# Editing a minibinder against an Alteromonas VOC family protein

The target is a protein of the vicinal oxygen chelate (VOC) family from Alteromonas, and the sequence used here may be a single domain of it. The site is a stretch of beta strands and adjoining loops, where aromatic and aliphatic side chains lie among acidic ones.

Target sequence: MENAMWLDMTVEDADKVSQFYADVMGWRRQTVEMGDYVDFVMLKPDGSPAGGICHRRGPNTSLPAGWIPYFTVNELAPSLDAVVTRGGEQVGEIRAFGDAEYCLIKDPAGNHCALYASSKPVA

Starting minibinder, 86 residues: MKLKGEPKQLPLSNGRSAVAMFFEDDDKPELHIYFDSPGPYMVVVKDDEEFEADGAVFRAKFEKDKVKIFKIDDDKEKEVLEIKLN

Backbone model:
């Protein structure tokens, strides 16, 4: 799982946009229950994951719009130190859930991405 | 990495679920748990491994024809999900 990357999109109408990508890319939509609405995990034709397409509501209300790449790093704190040292910016707080944590950042050009780490071994 | 069986909803709280997906690559099976709150949460789970989601603890067991997920409460396990691999 070296250099693993996850793409996640936050949009106003994830039902419509996920269908667009399903039609254009041949991706399959897998629903994720969010209570009174659903978000989507997208799967490639070969069955491997393509990314997430999520509504900008509920827990995702404050996320930046558009496709955000999530890059896996070994340890989040040293990577965030490097972000700041190298002219980037930590955006908001570290978010944690279970054995994983991530943080949004901006690179020196102002582009958003996220750094993601898990305490479980990655194969 | 190739999906085996169908993805399944793993019920969490307040009508929300994680999505459990089983993959096999070069005889190295992996269970992926995806949860979206806030942003993506994804953990890779191996056979007989515990994982946490939404404050609850689970354990995965990979059998020849299925993957089972058990919820752990006070050291007791209860099967809550099964992915058939055929």
């Amino acid at each position: 799982m070296e250099n693993a990357m996850w793409l996640d999109m936050t949009v106003e109408d994830a039902d419509k946009v996920s269908q667009f990508y399903a039609d254009v890319m041949g991706w399959r939509r897998q629903t994720v229950e969010m209570g009174d609405y659903v978000d989507f995990v997208m799967l490639k034709p070969d069955g491997s994951p393509a990314g997430g397409i999520c509504h900008r509501r509920g827990p995702n209300t404050s996320l930046p719009a558009g496709w955000i790449p999530y890059f896996t790093v070994n340890e989040l704190a040293p990577s965030l130190d490097a972000v700041v040292t190298r002219g980037g910016e930590q955006v908001g707080e570290i978010r944690a859930f279970g054995d994983a944590e991530y943080c949004l950042i901006k690179d020196p050009a102002g582009n958003h991405c996220a750094l993601y780490a898990s305490s479980k071994p990655v194969a | 990495m190739k999906l085996k069986g169908e993805p399944k909803q793993l019920p969490l709280s307040n009508g929300r679920s994680a999505v459990a997906m089983f993959f096999e690559d070069d005889d190295k099976p992996e269970l992926h748990i995806y949860f979206d709150s806030p942003g993506p949460y994804m953990v890779v789970v191996k056979d007989d491994e515990e994982f946490e989601a939404d404050g609850a603890v689970f354990r995965a067991k990979f059998e020849k024809d299925k993957v089972k997920i058990f919820k752990i409460d006070d050291d007791k396990e209860k099967e809550v999900l099964e992915i058939k691999l055929n």

All structures and binding outcomes described here are computed predictions, and none comes from an experiment. Each variant is compared with the parent sequence, the best design up to that point. Edits are always to the binder.

## Ser17Glu + Lys46Met

Q: What happens with Ser17Glu in the second strand and Lys46Met in a loop?

A: The variant is predicted to bind more weakly and is dropped. Ser17 lay against target Glu33, their backbones hydrogen bonded, while Lys46 had no lasting contact. The variant cannot be placed reliably on the target. Repulsion between the glutamates is plausible, but either edit could be responsible.

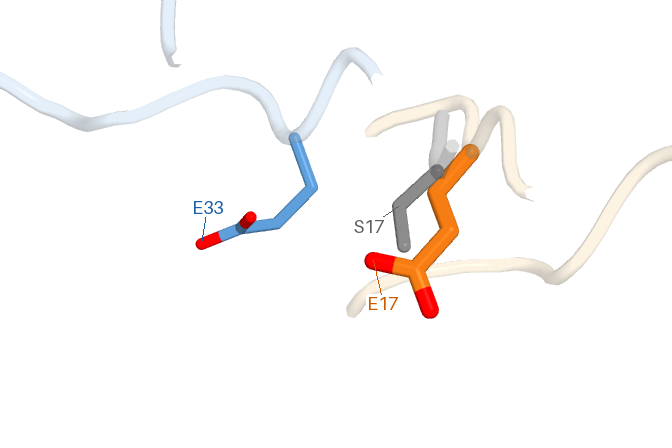
Ser17Glu beside target Glu33, with the old side chain gray, the new one orange and target residues blue. Dashes in these pictures mark polar contacts in a single prediction; the discussion ignores those that don't recur across predictions.

## Glu52Gln

Q: Does Glu52Gln, which removes a charge from the fifth strand, matter?

A: Predicted affinity is about the same, so the parent sequence stays. Glu52 touched target Gly98 and sat near the similarly charged Asp99. Glutamine hydrogen bonds to Asp99 instead, a sensible pairing that brings no clear benefit here.

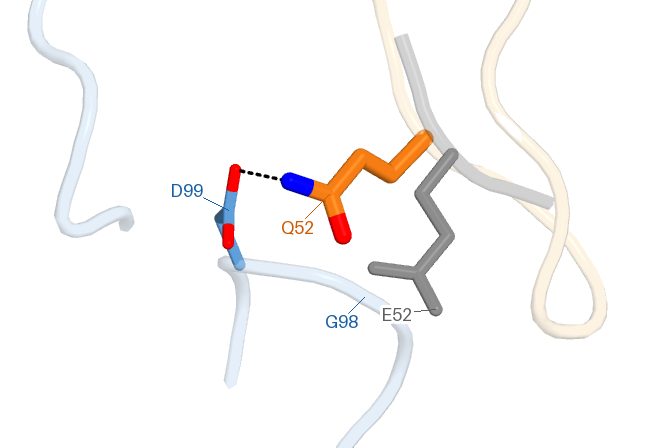
Glu52Gln with target Gly98 and Asp99.

## Pro40Leu

Q: How does the loop edit Pro40Leu fare?

A: Predicted affinity increases, and Pro40Leu enters the parent sequence. Proline rested on target Trp6, Asp8 and Tyr70. Leucine reaches target Val41 and Cys54, and its backbone hydrogen bonds to Trp6 and Asp8. It probably suits this hydrophobic patch, and it supplies the backbone NH that proline lacks. The gain comes despite a lost salt bridge between binder Glu6 and target Arg28.

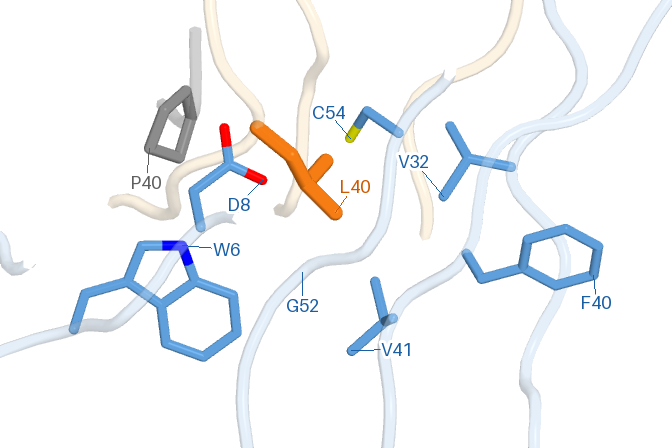
Pro40Leu with target Trp6, Asp8, Val32, Val41 and Cys54.

## Met21Lys + Leu40Ser

Q: What follows from Met21Lys in the second strand together with Leu40Ser?

A: This variant is predicted to bind much more weakly and is discarded. Met21 covered target Gln30, Val41 and Leu43, and Leu40 met Val41 and Cys54. No dependable bound arrangement emerges after the edits. Both put polar groups against largely hydrophobic surface, a likely cost that this pair cannot apportion.

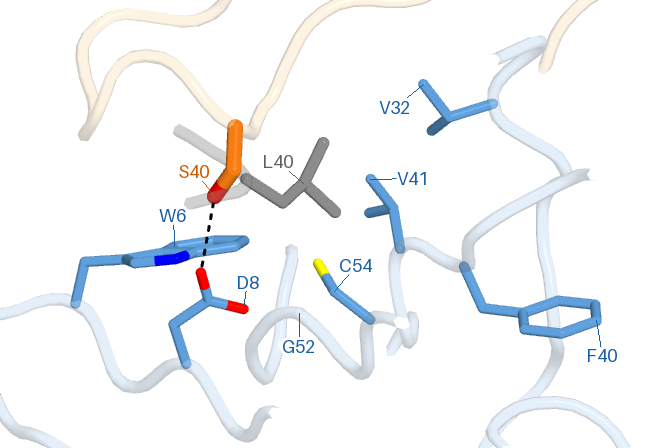
Leu40Ser with target Trp6, Asp8, Val32, Val41 and Cys54.

## Met42Ala

Q: What does shortening a loop side chain with Met42Ala do?

A: Predicted binding hardly changes, and the edit is not kept. Met42 leaned on target Trp6, whereas alanine makes no persistent contact. The methionine seems dispensable, though new contacts elsewhere, including binder Phe23 with target Leu43, may compensate.

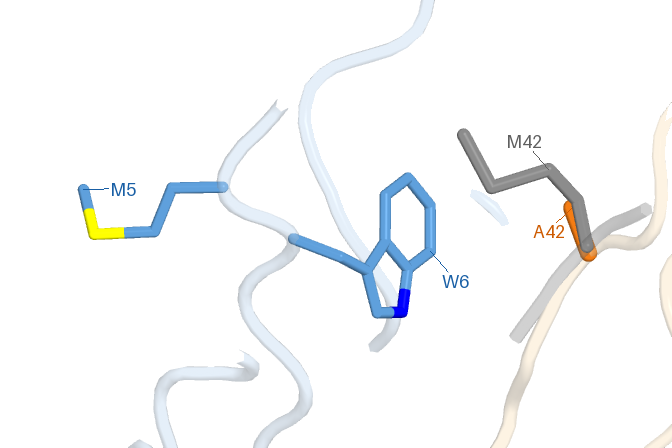
Met42Ala with target Met5 and Trp6.

## Glu49Leu

Q: How does Glu49Leu in the fifth strand compare?

A: The variant is predicted to bind about as tightly as the parent sequence, which stands. Glu49 formed a salt bridge with target Lys120, while leucine only grazes Lys120 and Asp99. The bridge apparently adds little, as is common for charge pairs exposed to water.

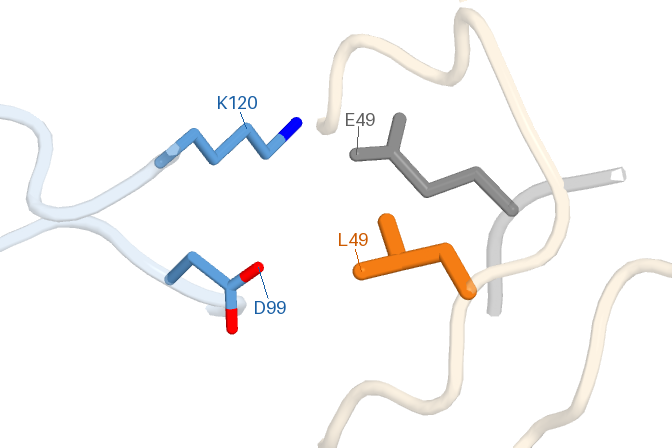
Glu49Leu with target Asp99 and Lys120.

## Asp36His + Met42Pro

Q: What comes of pairing the loop edits Asp36His and Met42Pro?

A: The variant is predicted to bind more tightly, and both edits are carried forward. Asp36 touched target Met34 and hydrogen bonded to Asn60, but sat close to the negative charge of Asp39. Histidine keeps the Met34 and Asn60 contacts, hydrogen bonds to Asp39 and reaches Cys54 and Pro59. Pro42 meets target Trp6, as methionine did. Relieved repulsion and a stiffer loop could each help, and neither edit is tested alone.

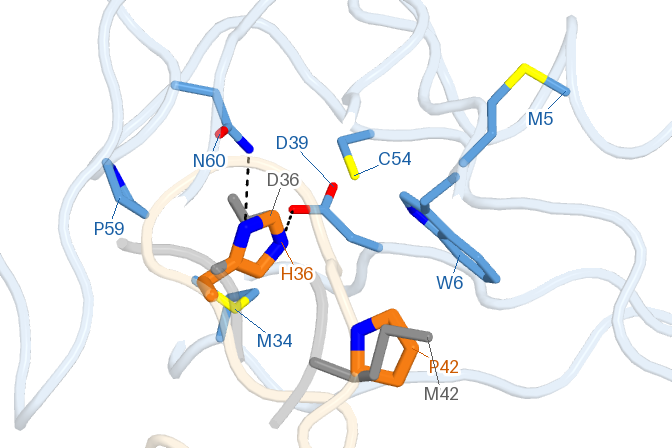
Asp36His + Met42Pro with target Trp6, Met34, Asp39, Cys54, Pro59 and Asn60.

## Leu40Ser

Q: What does Leu40Ser do by itself?

A: Predicted affinity decreases sharply, so leucine stays. In this parent sequence Leu40 nestles against target Val32 and Cys54, with a backbone hydrogen bond to Asp8. Serine hydrogen bonds to target Trp6 and Asp8 but gives up the hydrophobic contacts, and binder His36 loses target Pro59 and Asn60. Polar bonds seem a poor substitute for filling this space.

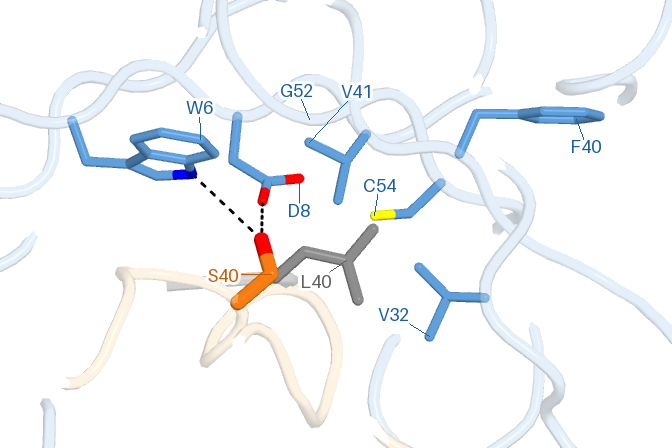
Leu40Ser with target Trp6, Asp8, Val32 and Cys54.

## Leu40Phe

Q: And Leu40Phe, which puts an aromatic ring there?

A: The variant is predicted to bind far more weakly and is set aside. Phenylalanine retains leucine's contacts with target Val32 and Cys54 and spreads onto Trp6, Asp39, Val41 and Gly52. The contacts alone do not explain the loss. The ring may be too bulky or rigid to sit comfortably, so touching more surface need not mean fitting better.

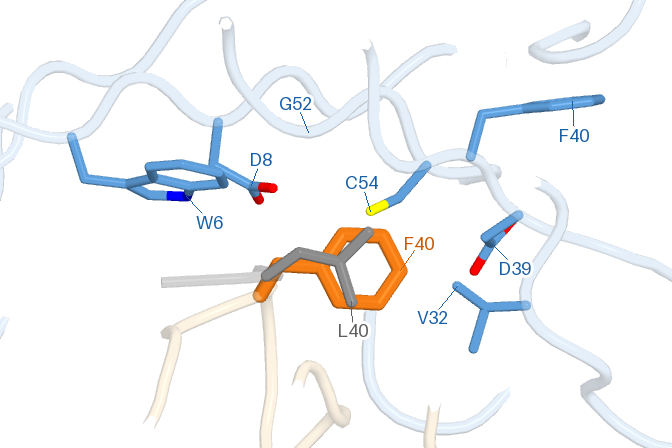
Leu40Phe with target Trp6, Asp8, Val32, Asp39, Gly52 and Cys54.

## Pro38Tyr

Q: What is the effect of Pro38Tyr in the same loop?

A: Predicted affinity decreases, and proline is retained. Pro38 sat against target Leu63, Tyr70 and Tyr102. Tyrosine keeps Leu63 and Tyr102, extends to Arg95, Cys103 and Leu104, and makes a backbone hydrogen bond to Tyr70. These contacts offer no obvious cause, but proline may help hold the loop in shape.

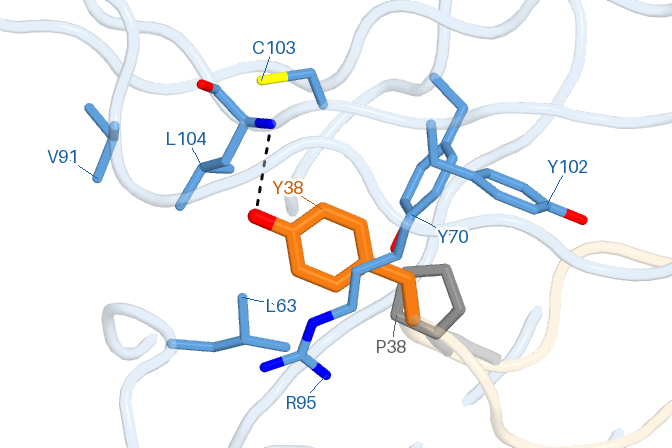
Pro38Tyr with target Leu63, Tyr70, Arg95, Tyr102, Cys103 and Leu104.

## Gly39Trp + Leu40Asp

Q: How do the neighboring edits Gly39Trp and Leu40Asp fare together?

A: Predicted affinity decreases steeply, and neither is kept. Gly39 made a backbone hydrogen bond to target Asn60, which tryptophan trades for contact with Tyr70 and Tyr102. Asp40 gives up leucine's contacts with target Val32 and Cys54, touches Trp6 and brings a negative charge close to Asp8. Repulsion, lost hydrophobic contact and a distorted loop could all contribute.

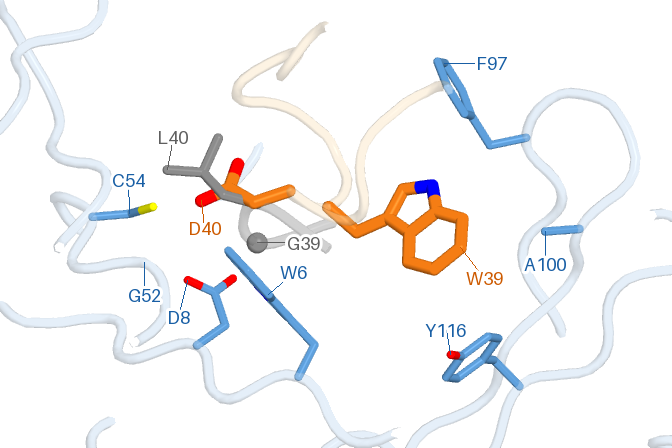
Gly39Trp + Leu40Asp with target Trp6, Asp8, Cys54, Phe97 and Tyr116.

## Ser17Thr

Q: Does the added methyl group of Ser17Thr make a difference?

A: Predicted affinity holds level, and serine remains. Threonine preserves the backbone pairing with target Glu33, lies against that residue and adds a hydrogen bond to its backbone. The shared main-chain interaction may be what counts, with either small hydroxyl side chain serving.

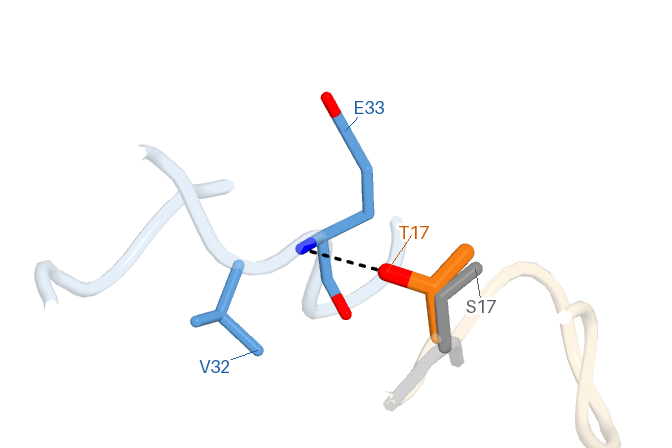
Ser17Thr with target Val32 and Glu33.

## Glu52Asn

Q: What about a shorter, neutral side chain, Glu52Asn?

A: There is no appreciable change in predicted binding, and the parent sequence is unaltered. Asparagine touches target Gly98 and replaces glutamate's unfavorable approach to Asp99 with a hydrogen bond. As with glutamine, tidying this charge pair seems insufficient by itself.

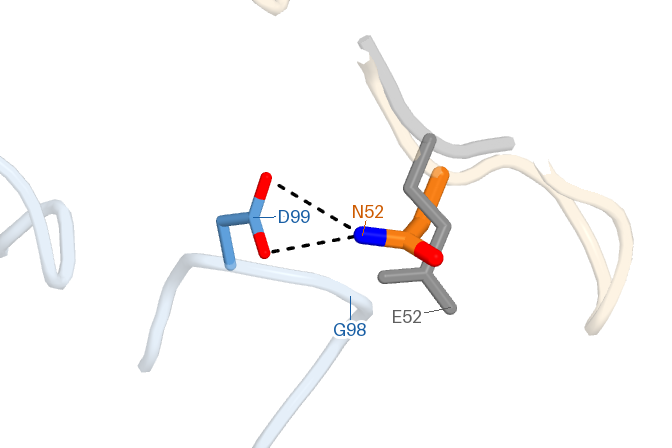
Glu52Asn with target Gly98 and Asp99.

## Ser37Lys

Q: What results from the loop edit Ser37Lys?

A: The variant is predicted to bind more tightly and becomes the parent sequence. Both serine and lysine contact target Phe97, though lysine's long carbon chain may cover the ring better. Binder Gly39 gains a backbone hydrogen bond to target Trp6, while His36 parts from target Asp39 and Gly15 from target Gly35. With such mixed changes, the cause is uncertain.

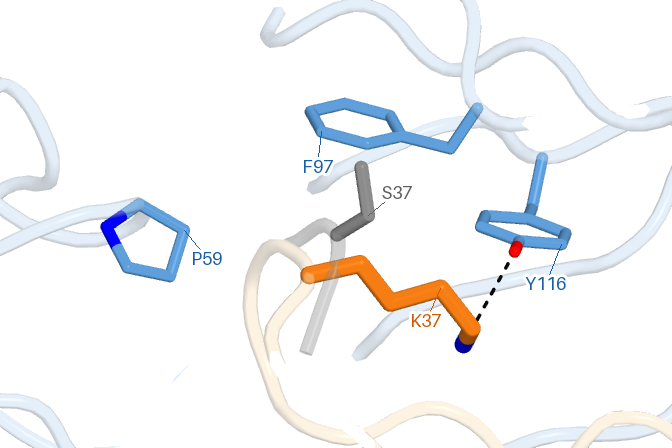
Ser37Lys with target Pro59, Phe97 and Tyr116.

## Glu49Gln

Q: How does the design respond to Glu49Gln?

A: Predicted affinity is essentially unchanged, and the edit is left out. Glu49 now only brushes target Lys120, and glutamine has no regular partner. Together with the leucine variant, this suggests a peripheral position.

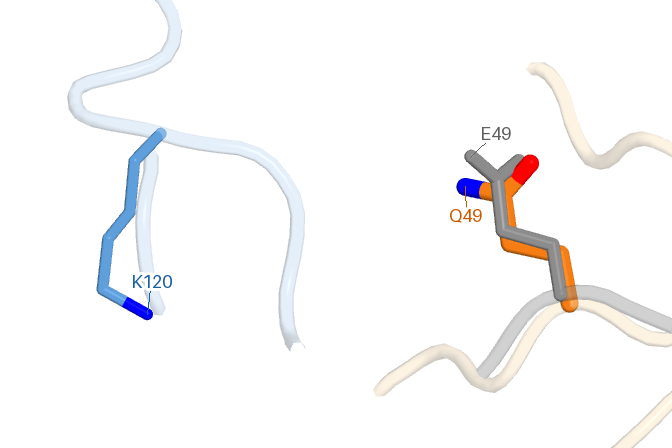
Glu49Gln with target Lys120.

## Tyr34Val + Leu40Ile

Q: What happens when Tyr34Val in the third strand accompanies Leu40Ile?

A: The variant is predicted to bind much more weakly, so both edits are rejected. Binder Tyr34 spanned target Trp6 and Val41, but valine reaches only Val41. Isoleucine keeps target Cys54 and makes backbone hydrogen bonds to Trp6 and Asp8, yet loses Val32. Both changes thin the hydrophobic contact, and their shares of the loss cannot be separated.

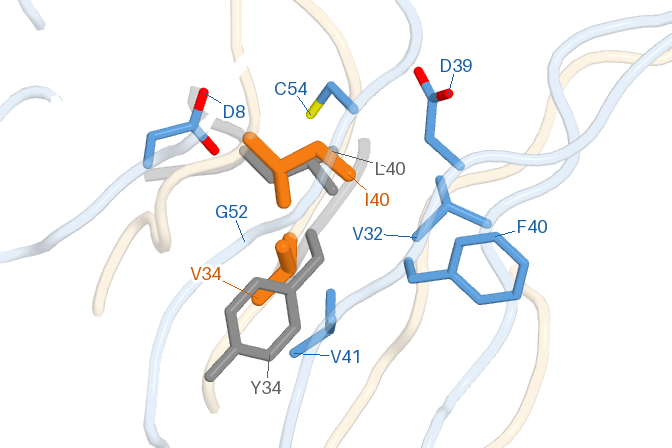
Tyr34Val + Leu40Ile with target Asp8, Val32, Val41 and Cys54.

## Tyr34Gly

Q: What does removing that side chain with Tyr34Gly do?

A: Predicted affinity decreases, and tyrosine stays. Glycine loses target Trp6 and Val41 and only skims Val32. Binder Leu40 picks up target Phe40 and Val41, apparently without making up the difference. The aromatic ring probably supplies useful cover, and glycine may also loosen the strand.

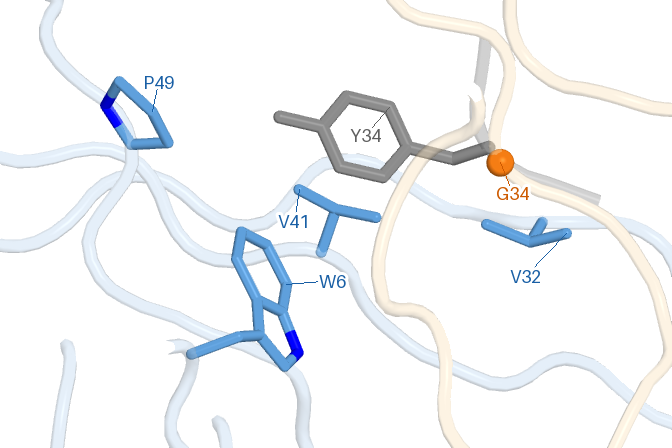
Tyr34Gly with target Trp6, Val32, Val41 and Pro49.

## Arg16Lys + Glu52Gln

Q: What is the result of combining Arg16Lys in the second strand with Glu52Gln?

A: Predicted affinity increases, and both edits are adopted. Lys16 rests on target Met34 just as arginine did. Glu52 made only glancing contact with target Gly98 and Asp99, whereas glutamine settles against Gly98 and hydrogen bonds to Asp99. Glu52Gln alone was neutral in an earlier parent sequence and Arg16Lys is never isolated, so the gain belongs to the pair.

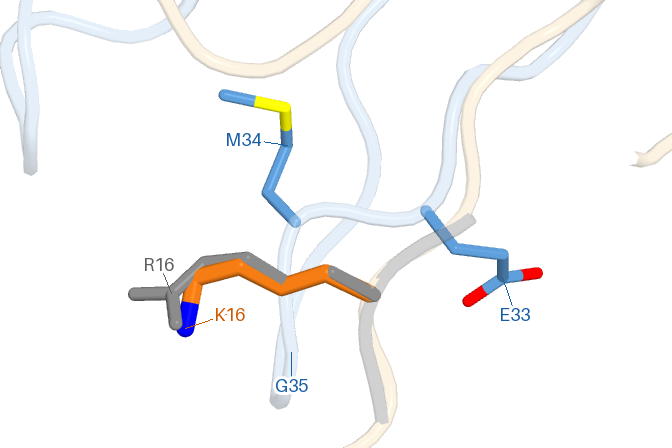
Arg16Lys with target Glu33, Met34 and Gly35.

## The final design

The best design carries Arg16Lys + Asp36His + Ser37Lys + Pro40Leu + Met42Pro + Glu52Gln. It is predicted to bind far more tightly than the starting minibinder, and its interface is modelled with confidence.

Final sequence: MKLKGEPKQLPLSNGKSAVAMFFEDDDKPELHIYFHKPGLYPVVVKDDEEFQADGAVFRAKFEKDKVKIFKIDDDKEKEVLEIKLN

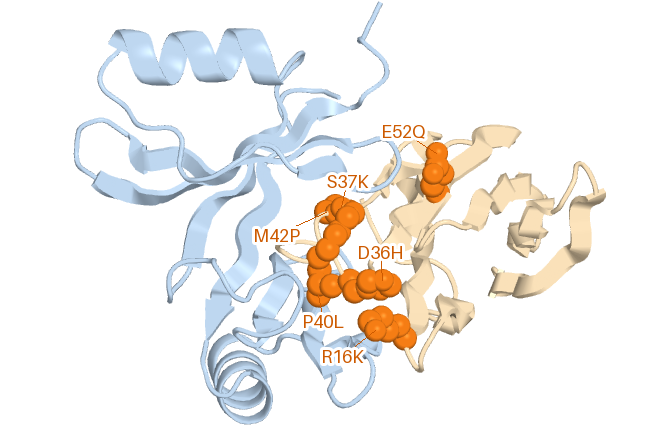
The final complex, with the target pale blue, the binder pale orange and side chains that differ from the start as orange spheres.

## What this target wants from a binder

The predictions favor a well-fitted hydrophobic center. Binder position 40 is the clearest case: leucine, against target Val32 and Cys54, does better than proline, serine or phenylalanine, and paired edits containing aspartate or isoleucine also fare badly. Binder Tyr34 is worth keeping over target Trp6 and Val41. Binder Val19, Met21 and Phe23 extend the nonpolar contact across target Val32, Val41, Leu43 and Pro49, though none is tested alone.

In the binder's loop, the predictions favor Pro38 by target Tyr102 and Lys37 against target Phe97, with His36 and Pro42 supported as a pair. The backbone of binder Gly39 bonds to target Trp6 and Asn60. At binder position 17, serine or threonine suits the backbone pairing with target Glu33. Binder Lys16 and Gln52 are favored together, while position 49 tolerates charged, polar and nonpolar side chains.

The predictions argue against shrinking the central hydrophobic side chains, making them polar, or putting aromatic bulk at binder positions 38 and 40. They also suggest, less firmly, keeping acidic side chains away from target Asp8, Glu33 and Asp39.